# Mutating a nanobody against a MerR family regulator

The target is a MerR family transcriptional regulator from Calditrichota, possibly a single domain of the full protein.

Target sequence: METERQNYFTITEAANRLAISKDLVDKFIKRGWIIPVEEGKRRKLTPYALRRLNQIVALYEQSCSFEKIENYLNH

Starting nanobody (VHH): QVQLVESGGGLVQPGGSLRLSCAASGFTVSNAGLAWFRQAPGKEREGVSWLRSGGDIATYVDSVKDRFTISRHNANNTVYLQMNMLKPEDTAIYYCAARFPKSKKNPGPGRTYWGQGTQVTVSS

Predicted starting complex, target first:
Amino acid sequence: METERQNYFTITEAANRLAISKDLVDKFIKRGWIIPVEEGKRRKLTPYALRRLNQIVALYEQSCSFEKIENYLNH
Amino acid sequence: QVQLVESGGGLVQPGGSLRLSCAASGFTVSNAGLAWFRQAPGKEREGVSWLRSGGDIATYVDSVKDRFTISRHNANNTVYLQMNMLKPEDTAIYYCAARFPKSKKNPGPGRTYWGQGTQVTVSS
Repeated sequence: METERQNYFTITEAANRLAISKDLVDKFIKRGWIIPVEEGKRRKLTPYALRRLNQIVALYEQSCSFEKIENYLNH
Repeated sequence: QVQLVESGGGLVQPGGSLRLSCAASGFTVSNAGLAWFRQAPGKEREGVSWLRSGGDIATYVDSVKDRFTISRHNANNTVYLQMNMLKPEDTAIYYCAARFPKSKKNPGPGRTYWGQGTQVTVSS
């Protein structure tokens, strides 16, 4: 019998999956660009949040300023 | 086809040095975000160093600062990790990773690629 699990990601798992630092993920959370959920008193990312993180990281990798990233996200 | 191939691992005594190489094909390393990760036995994979796409800004986890140096060599399409003053706790499989900066057209489904890893063992 398979145990049902939610596919939420810890901040470490998300950073590992995208090959970025945890510090970068934390910066995006502090700016409100990524909204974590609480699971057992830990902050985790939903699959939607991970997809959004992936988009933000792609802009960051192009050396976009945080202002340019913010403008992209508000479209 | 994208490939990342690590080499340069091996057995080294504490205090020694190794230089890891990551040969890339199927993309240009100057156009990618680059990273080294490691996984010690019984632990989850953790980041070690990162090099931002299009720039020379390198970042490191605190445990390797001043000992490890990540670099990019565009002429041979290779990423390096120079590891000095090695400690037994640096023993791990080291993985090279790359992210492509093609987000202007497809920002959501970014692709991350990983090498197969190279073993570094630091012991007396």

The site spans two largely helical stretches of the target, roughly T12 to S21 and N54 to C64, with Y72 nearby. Numbering runs sequentially along each chain and follows no antibody scheme. All structures and effects on binding come from computer predictions, not from measurements.

At the start, the binder's framework residues F37 and W114 and its CDR2 residue W50 gather around target A19. Binder R52 and S53 meet target Y60 and E61, while R99 and G110 of CDR3 reach target N54. Each trial mutates the parent, meaning the best design so far, and is compared with it.

## Trial 1: W50Y+S53H+S103I+K104S

For the W50Y+S53H+S103I+K104S variant, binding probably deteriorates. In the parent, W50 hydrogen-bonds to the backbone of target A19 and rests against I20 and S21. Binder S53 engages target E61, while S103 and K104 in CDR3 only graze target Q62. The variant cannot be placed reliably, so its contacts are unknown and no single mutation can be blamed.

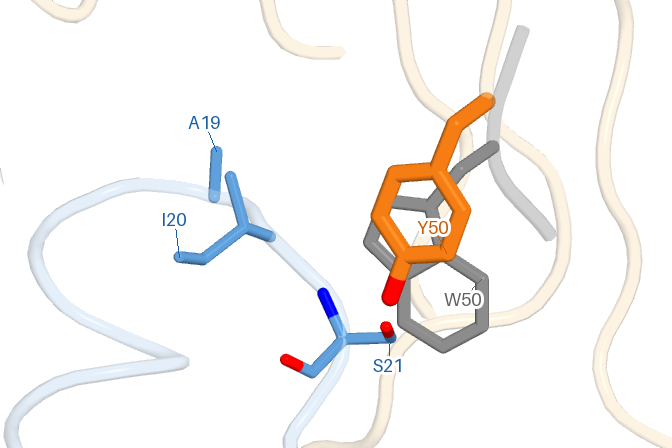
W50Y beside target A19, I20 and S21, with the old side chain gray, the new one orange and target residues blue. Here and below, any dashes link polar atoms that lie close in one sampled model; some don't hold up in repeat predictions, and the text doesn't count them.

## Trial 2: R99E

R99E is predicted to underperform the parent by a wide margin. The CDR3 arginine lies against target L18 and V57 and hydrogen-bonds to N54. No dependable binding arrangement emerges for glutamate, which is shorter, cannot donate that bond and may be repelled by nearby target E61. The parent stays.

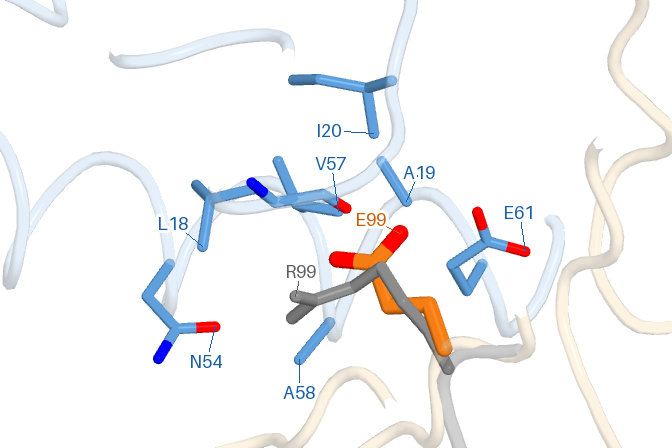
R99E laid onto the parent's pose, near target L18, N54, V57 and E61.

## Trial 3: P101M

With P101M, the binder's predicted affinity holds steady. The CDR3 proline only brushes target Q62, whereas methionine leans against it, and binder P109 gains contact with target N54. These additions apparently count for little, and the mutation is not kept.

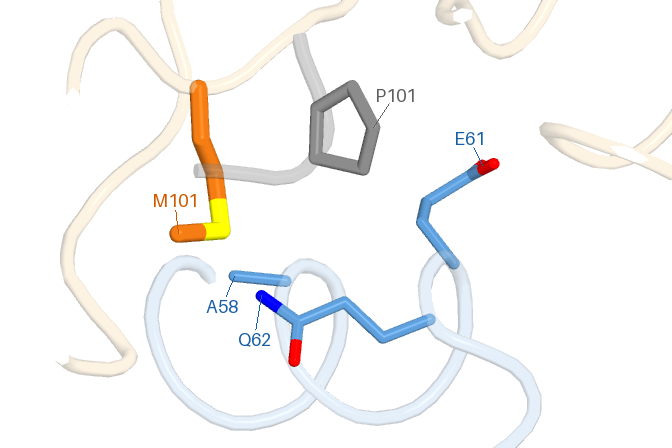
P101M near target A58, E61 and Q62.

## Trial 4: G33S+W50E

Modeling suggests that, upon G33S+W50E, the binder loses much of its affinity. G33 in CDR1 has only marginal contact with target E61, while W50 covers target A19 to S21. The variant's placement is uncertain. Putting a charge where an aromatic ring meets a partly nonpolar surface is a plausible cause, though the two mutations are not separated.

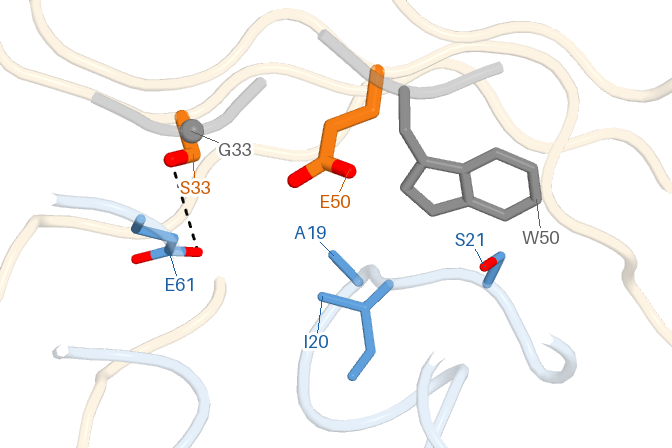
G33S+W50E with target A19, I20, S21 and E61.

## Trial 5: G110A

G110A yields a binder expected to grip the target more firmly. The glycine's backbone hydrogen bond to target N54 fades to a light touch, but binder R99 gains contact with target A19 and I20, and binder F100 with target V57. Alanine allows fewer backbone conformations than glycine, so it may help by settling CDR3. This variant becomes the parent.

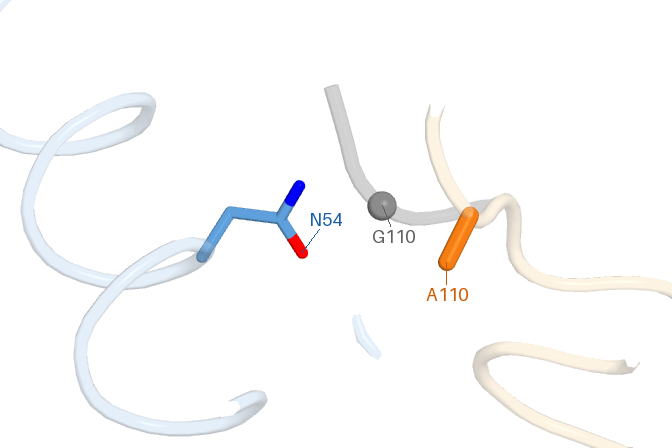
G110A beside target N54.

## Trial 6: W50V

For the W50V variant, predicted affinity declines sharply, and no reliable complex is found. Here W50 is changed alone. Valine can neither donate the indole's hydrogen bond to the backbone of target A19 nor offer a broad face to I20 and S21, which suggests that hydrophobicity alone is not enough.

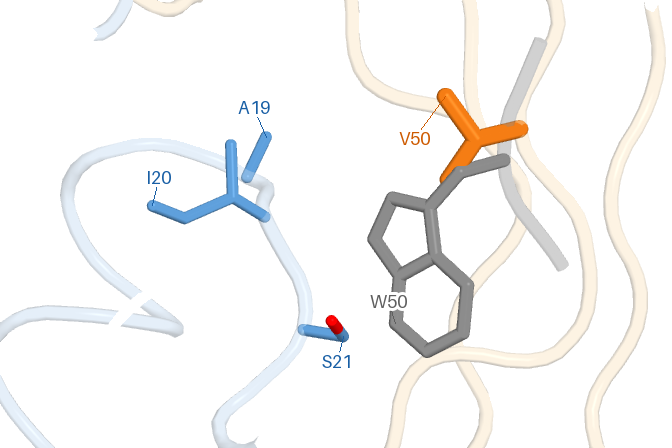
W50V beside target A19, I20 and S21.

## Trial 7: R99E

With R99E on the parent carrying A110, binding probably deteriorates severely. The arginine here lies along target L18, A19 and I20, and the glutamate variant again has no trustworthy placement. The benefit of A110 does not appear to make R99 dispensable.

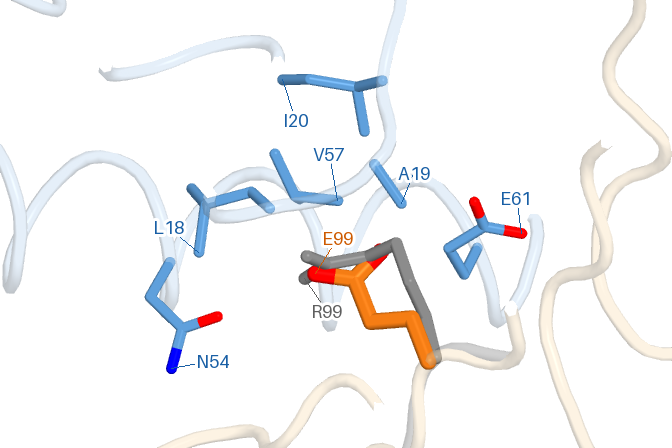
R99E laid onto the parent's pose, near target L18, A19, I20 and E61.

## Trial 8: R52Y

R52Y roughly matches the parent in predicted binding. Tyrosine keeps this CDR2 position against target Y60 and adds L24. Contacts around target E61 reshuffle: binder S53 trades its earlier ones for a hydrogen bond to the E61 backbone, and binder G54 and R99 join in, while R99 leaves target A19. Gains and losses seem to cancel, and the parent stays.

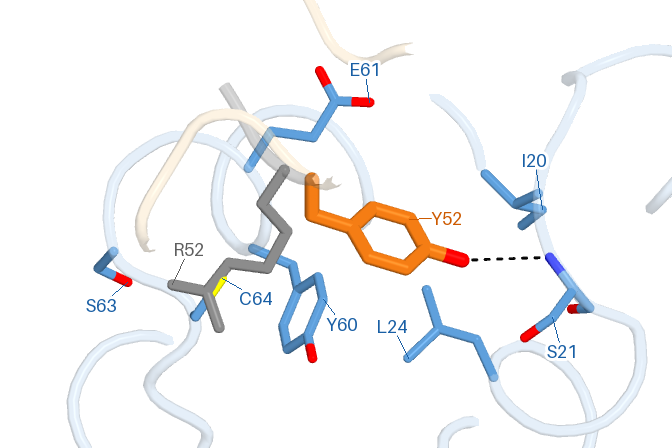
R52Y near target L24, Y60, E61 and C64.

## Trial 9: R99K

When R99K is introduced, predicted affinity falls steeply. The arginine's contacts with target L18 to I20 give way to an uncertain placement. Because lysine keeps the positive charge, the position probably also needs arginine's reach and its flat guanidinium group, which can donate hydrogen bonds in several directions.

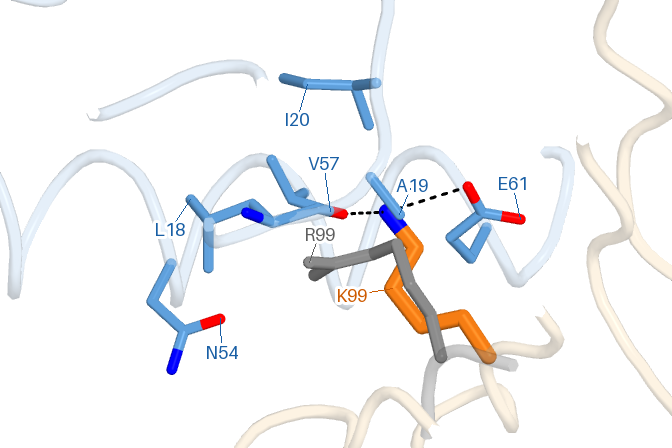
R99K laid out beside target L18, A19, I20 and N54.

## Trial 10: G55R+G108F+P109D

Modeling suggests that the binder gains affinity upon G55R+G108F+P109D. None of the three old residues holds a lasting contact. Now R55 in CDR2 hydrogen-bonds to target S63, F108 in CDR3 nestles against target Q55, L59 and Y72, and D109 skims target N54. Binder A110 gains a backbone hydrogen bond to target N54, and R99 shifts from target A19 and I20 toward E61, as binder S53 loses its bond to E61.

An aromatic ring suits the leucine and tyrosine it meets, but its share of the gain is not isolated. All three mutations are carried forward.

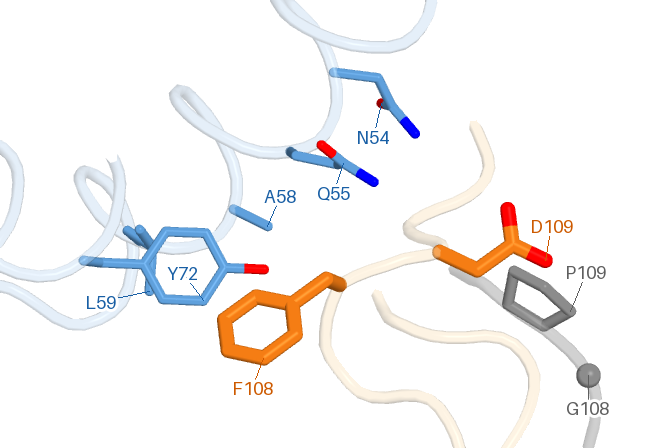
G108F+P109D near target N54, Q55, L59 and Y72, with the old binder laid onto the new pose.

## Trial 11: R99E

R99E on this parent yields a binder expected to grip far less firmly. R99 now forms a salt bridge with target E61, hydrogen-bonds to N54 and the L18 backbone, and touches V57. Glutamate would turn that attraction into repulsion, a likely reason why no credible complex emerges.

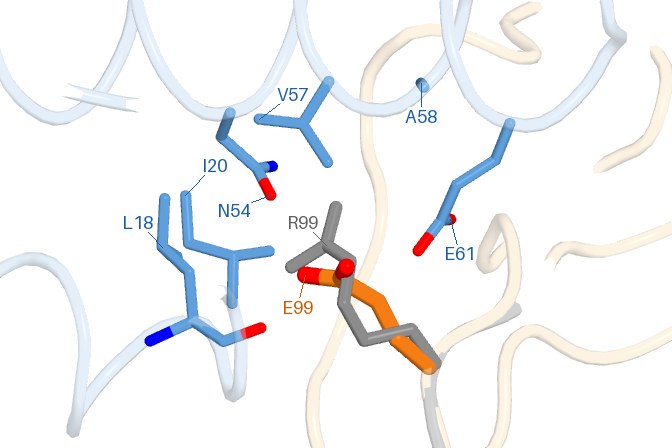
R99E laid onto the parent's pose, near target L18, N54, V57 and E61.

## Trial 12: G54R

For the G54R variant, predicted affinity is essentially unchanged. Neither glycine nor arginine at this CDR2 position stays in contact with the target, so the added charge seems to have no partner. The parent is retained.

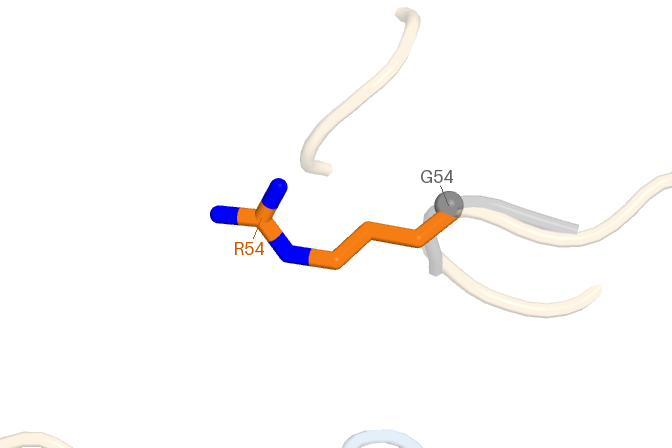
G54R, with no target residue close enough to be drawn.

## Trial 13: G33A+R52F+G54R+P107N

For the G33A+R52F+G54R+P107N variant, binding probably improves. Binder A33 meets target E61 more fully than glycine does. F52 gives up arginine's hydrogen bond to the backbone of target Y60 but spreads across Y60, E61 and C64. Binder R54 now reaches target Q62, and N107 replaces proline's faint contacts with a backbone hydrogen bond to Q62. Binder S53 loses contact with target E61, and R99 with target V57.

A closer fit along target Y60 to C64 may explain the gain. Since G54R alone is neutral, it is unlikely to be the sole cause. All four mutations enter the parent.

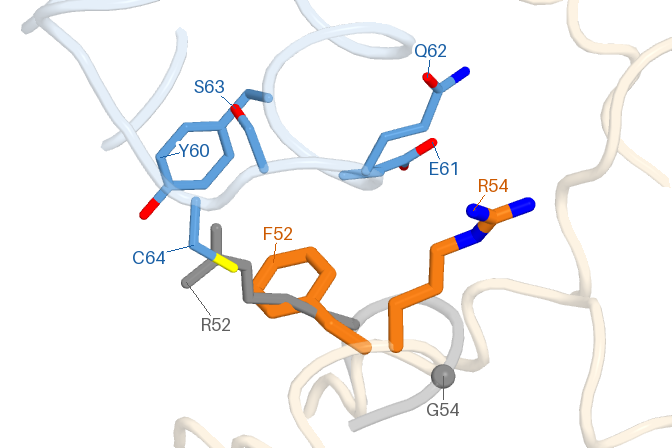
R52F+G54R beside target Y60, E61, Q62, S63 and C64.

## Trial 14: W50S+F52N+R55D+R99M

W50S+F52N+R55D+R99M is predicted to fall far short of the parent, and the variant cannot be positioned with confidence. It removes W50 from target A19 to S21, F52 from target Y60, E61 and C64, and R55 from target C64. Methionine also cannot supply R99's salt bridge or donate its hydrogen bonds. Since mutating W50 or R99 alone is already costly, this says little about the other two positions.

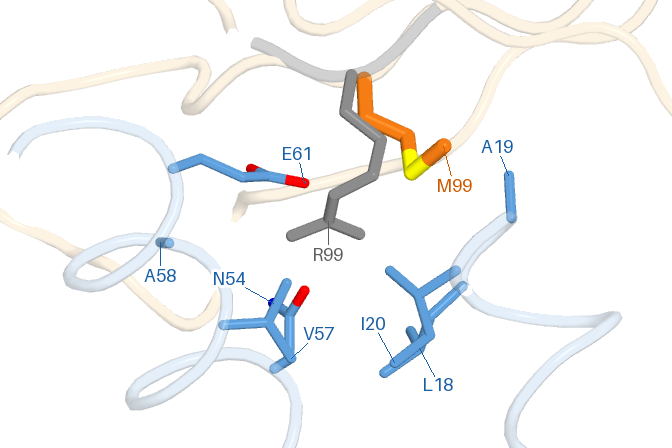
R99M laid onto the parent's pose, near target L18, N54, V57 and E61.

## Trial 15: R55H+F108Y

With R55H+F108Y, predicted affinity rises. Where R55 touches only target C64, histidine also meets S63 and hydrogen-bonds to the Q62 backbone. Y108 stays against target L59 and Y72 but loses Q55, and binder T112 gains a hydrogen bond to the backbone of target L18. The compact imidazole may fit this end of the helix better, although either mutation could be responsible. Both are kept.

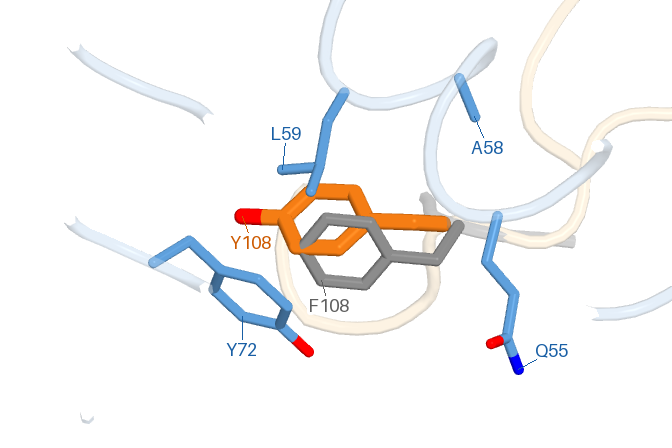
F108Y near target Q55, A58, L59 and Y72.

## Trial 16: W50Q+F52L+D109H+A110Y

Modeling suggests that W50Q+F52L+D109H+A110Y costs the binder much of its affinity. Q50 keeps the hydrogen bond to target A19 and the contact with I20 but loses S21. L52 retains target Y60 and C64 but loses E61. H109, like aspartate, just grazes target N54. Y110 leans on target A58 and forfeits the backbone bond to N54, while binder T112 lets go of target L18. Smaller side chains in CDR2 and extra bulk in CDR3 may both contribute.

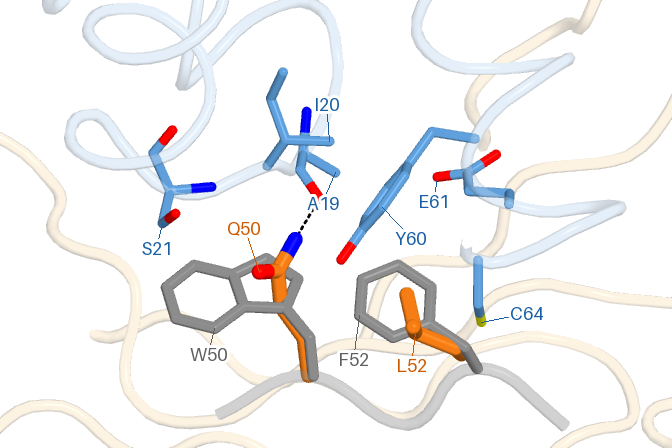
W50Q+F52L beside target A19, I20, S21, Y60, E61 and C64.

## The final design

The best design is that of trial 15, which differs from the start by G33A+R52F+G54R+G55H+P107N+G108Y+P109D+G110A. It is predicted to bind far better than the starting nanobody, with a confidently modeled interface.

Final sequence: QVQLVESGGGLVQPGGSLRLSCAASGFTVSNAALAWFRQAPGKEREGVSWLFSRHDIATYVDSVKDRFTISRHNANNTVYLQMNMLKPEDTAIYYCAARFPKSKKNNYDARTYWGQGTQVTVSS

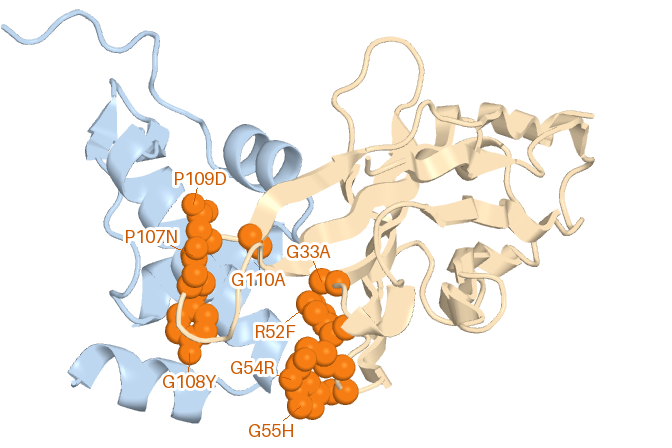
The final complex, with the target pale blue, the binder pale orange and side chains that differ from the start shown as orange spheres.

## What this target wants from a binder

The predictions favor two anchors on the binder. W50 offers a broad ring and a hydrogen-bond donor to target A19 to S21, flanked by framework residues F37, R45 and W114. R99 links target L18, N54 and E61, and even lysine does not stand in for it.

Around these anchors, the favored designs have alanine at binder position 110, near target N54, and an aromatic ring at 108, against target L59 and Y72. They line target Y60 to C64 with binder A33, F52 and H55. Of these choices, only A110 is tested alone.

The predictions argue against replacing either anchor, whether by shrinking W50 or by making position 99 acidic. They also give little reason to add side chains that reach nothing or merely enlarge a peripheral contact.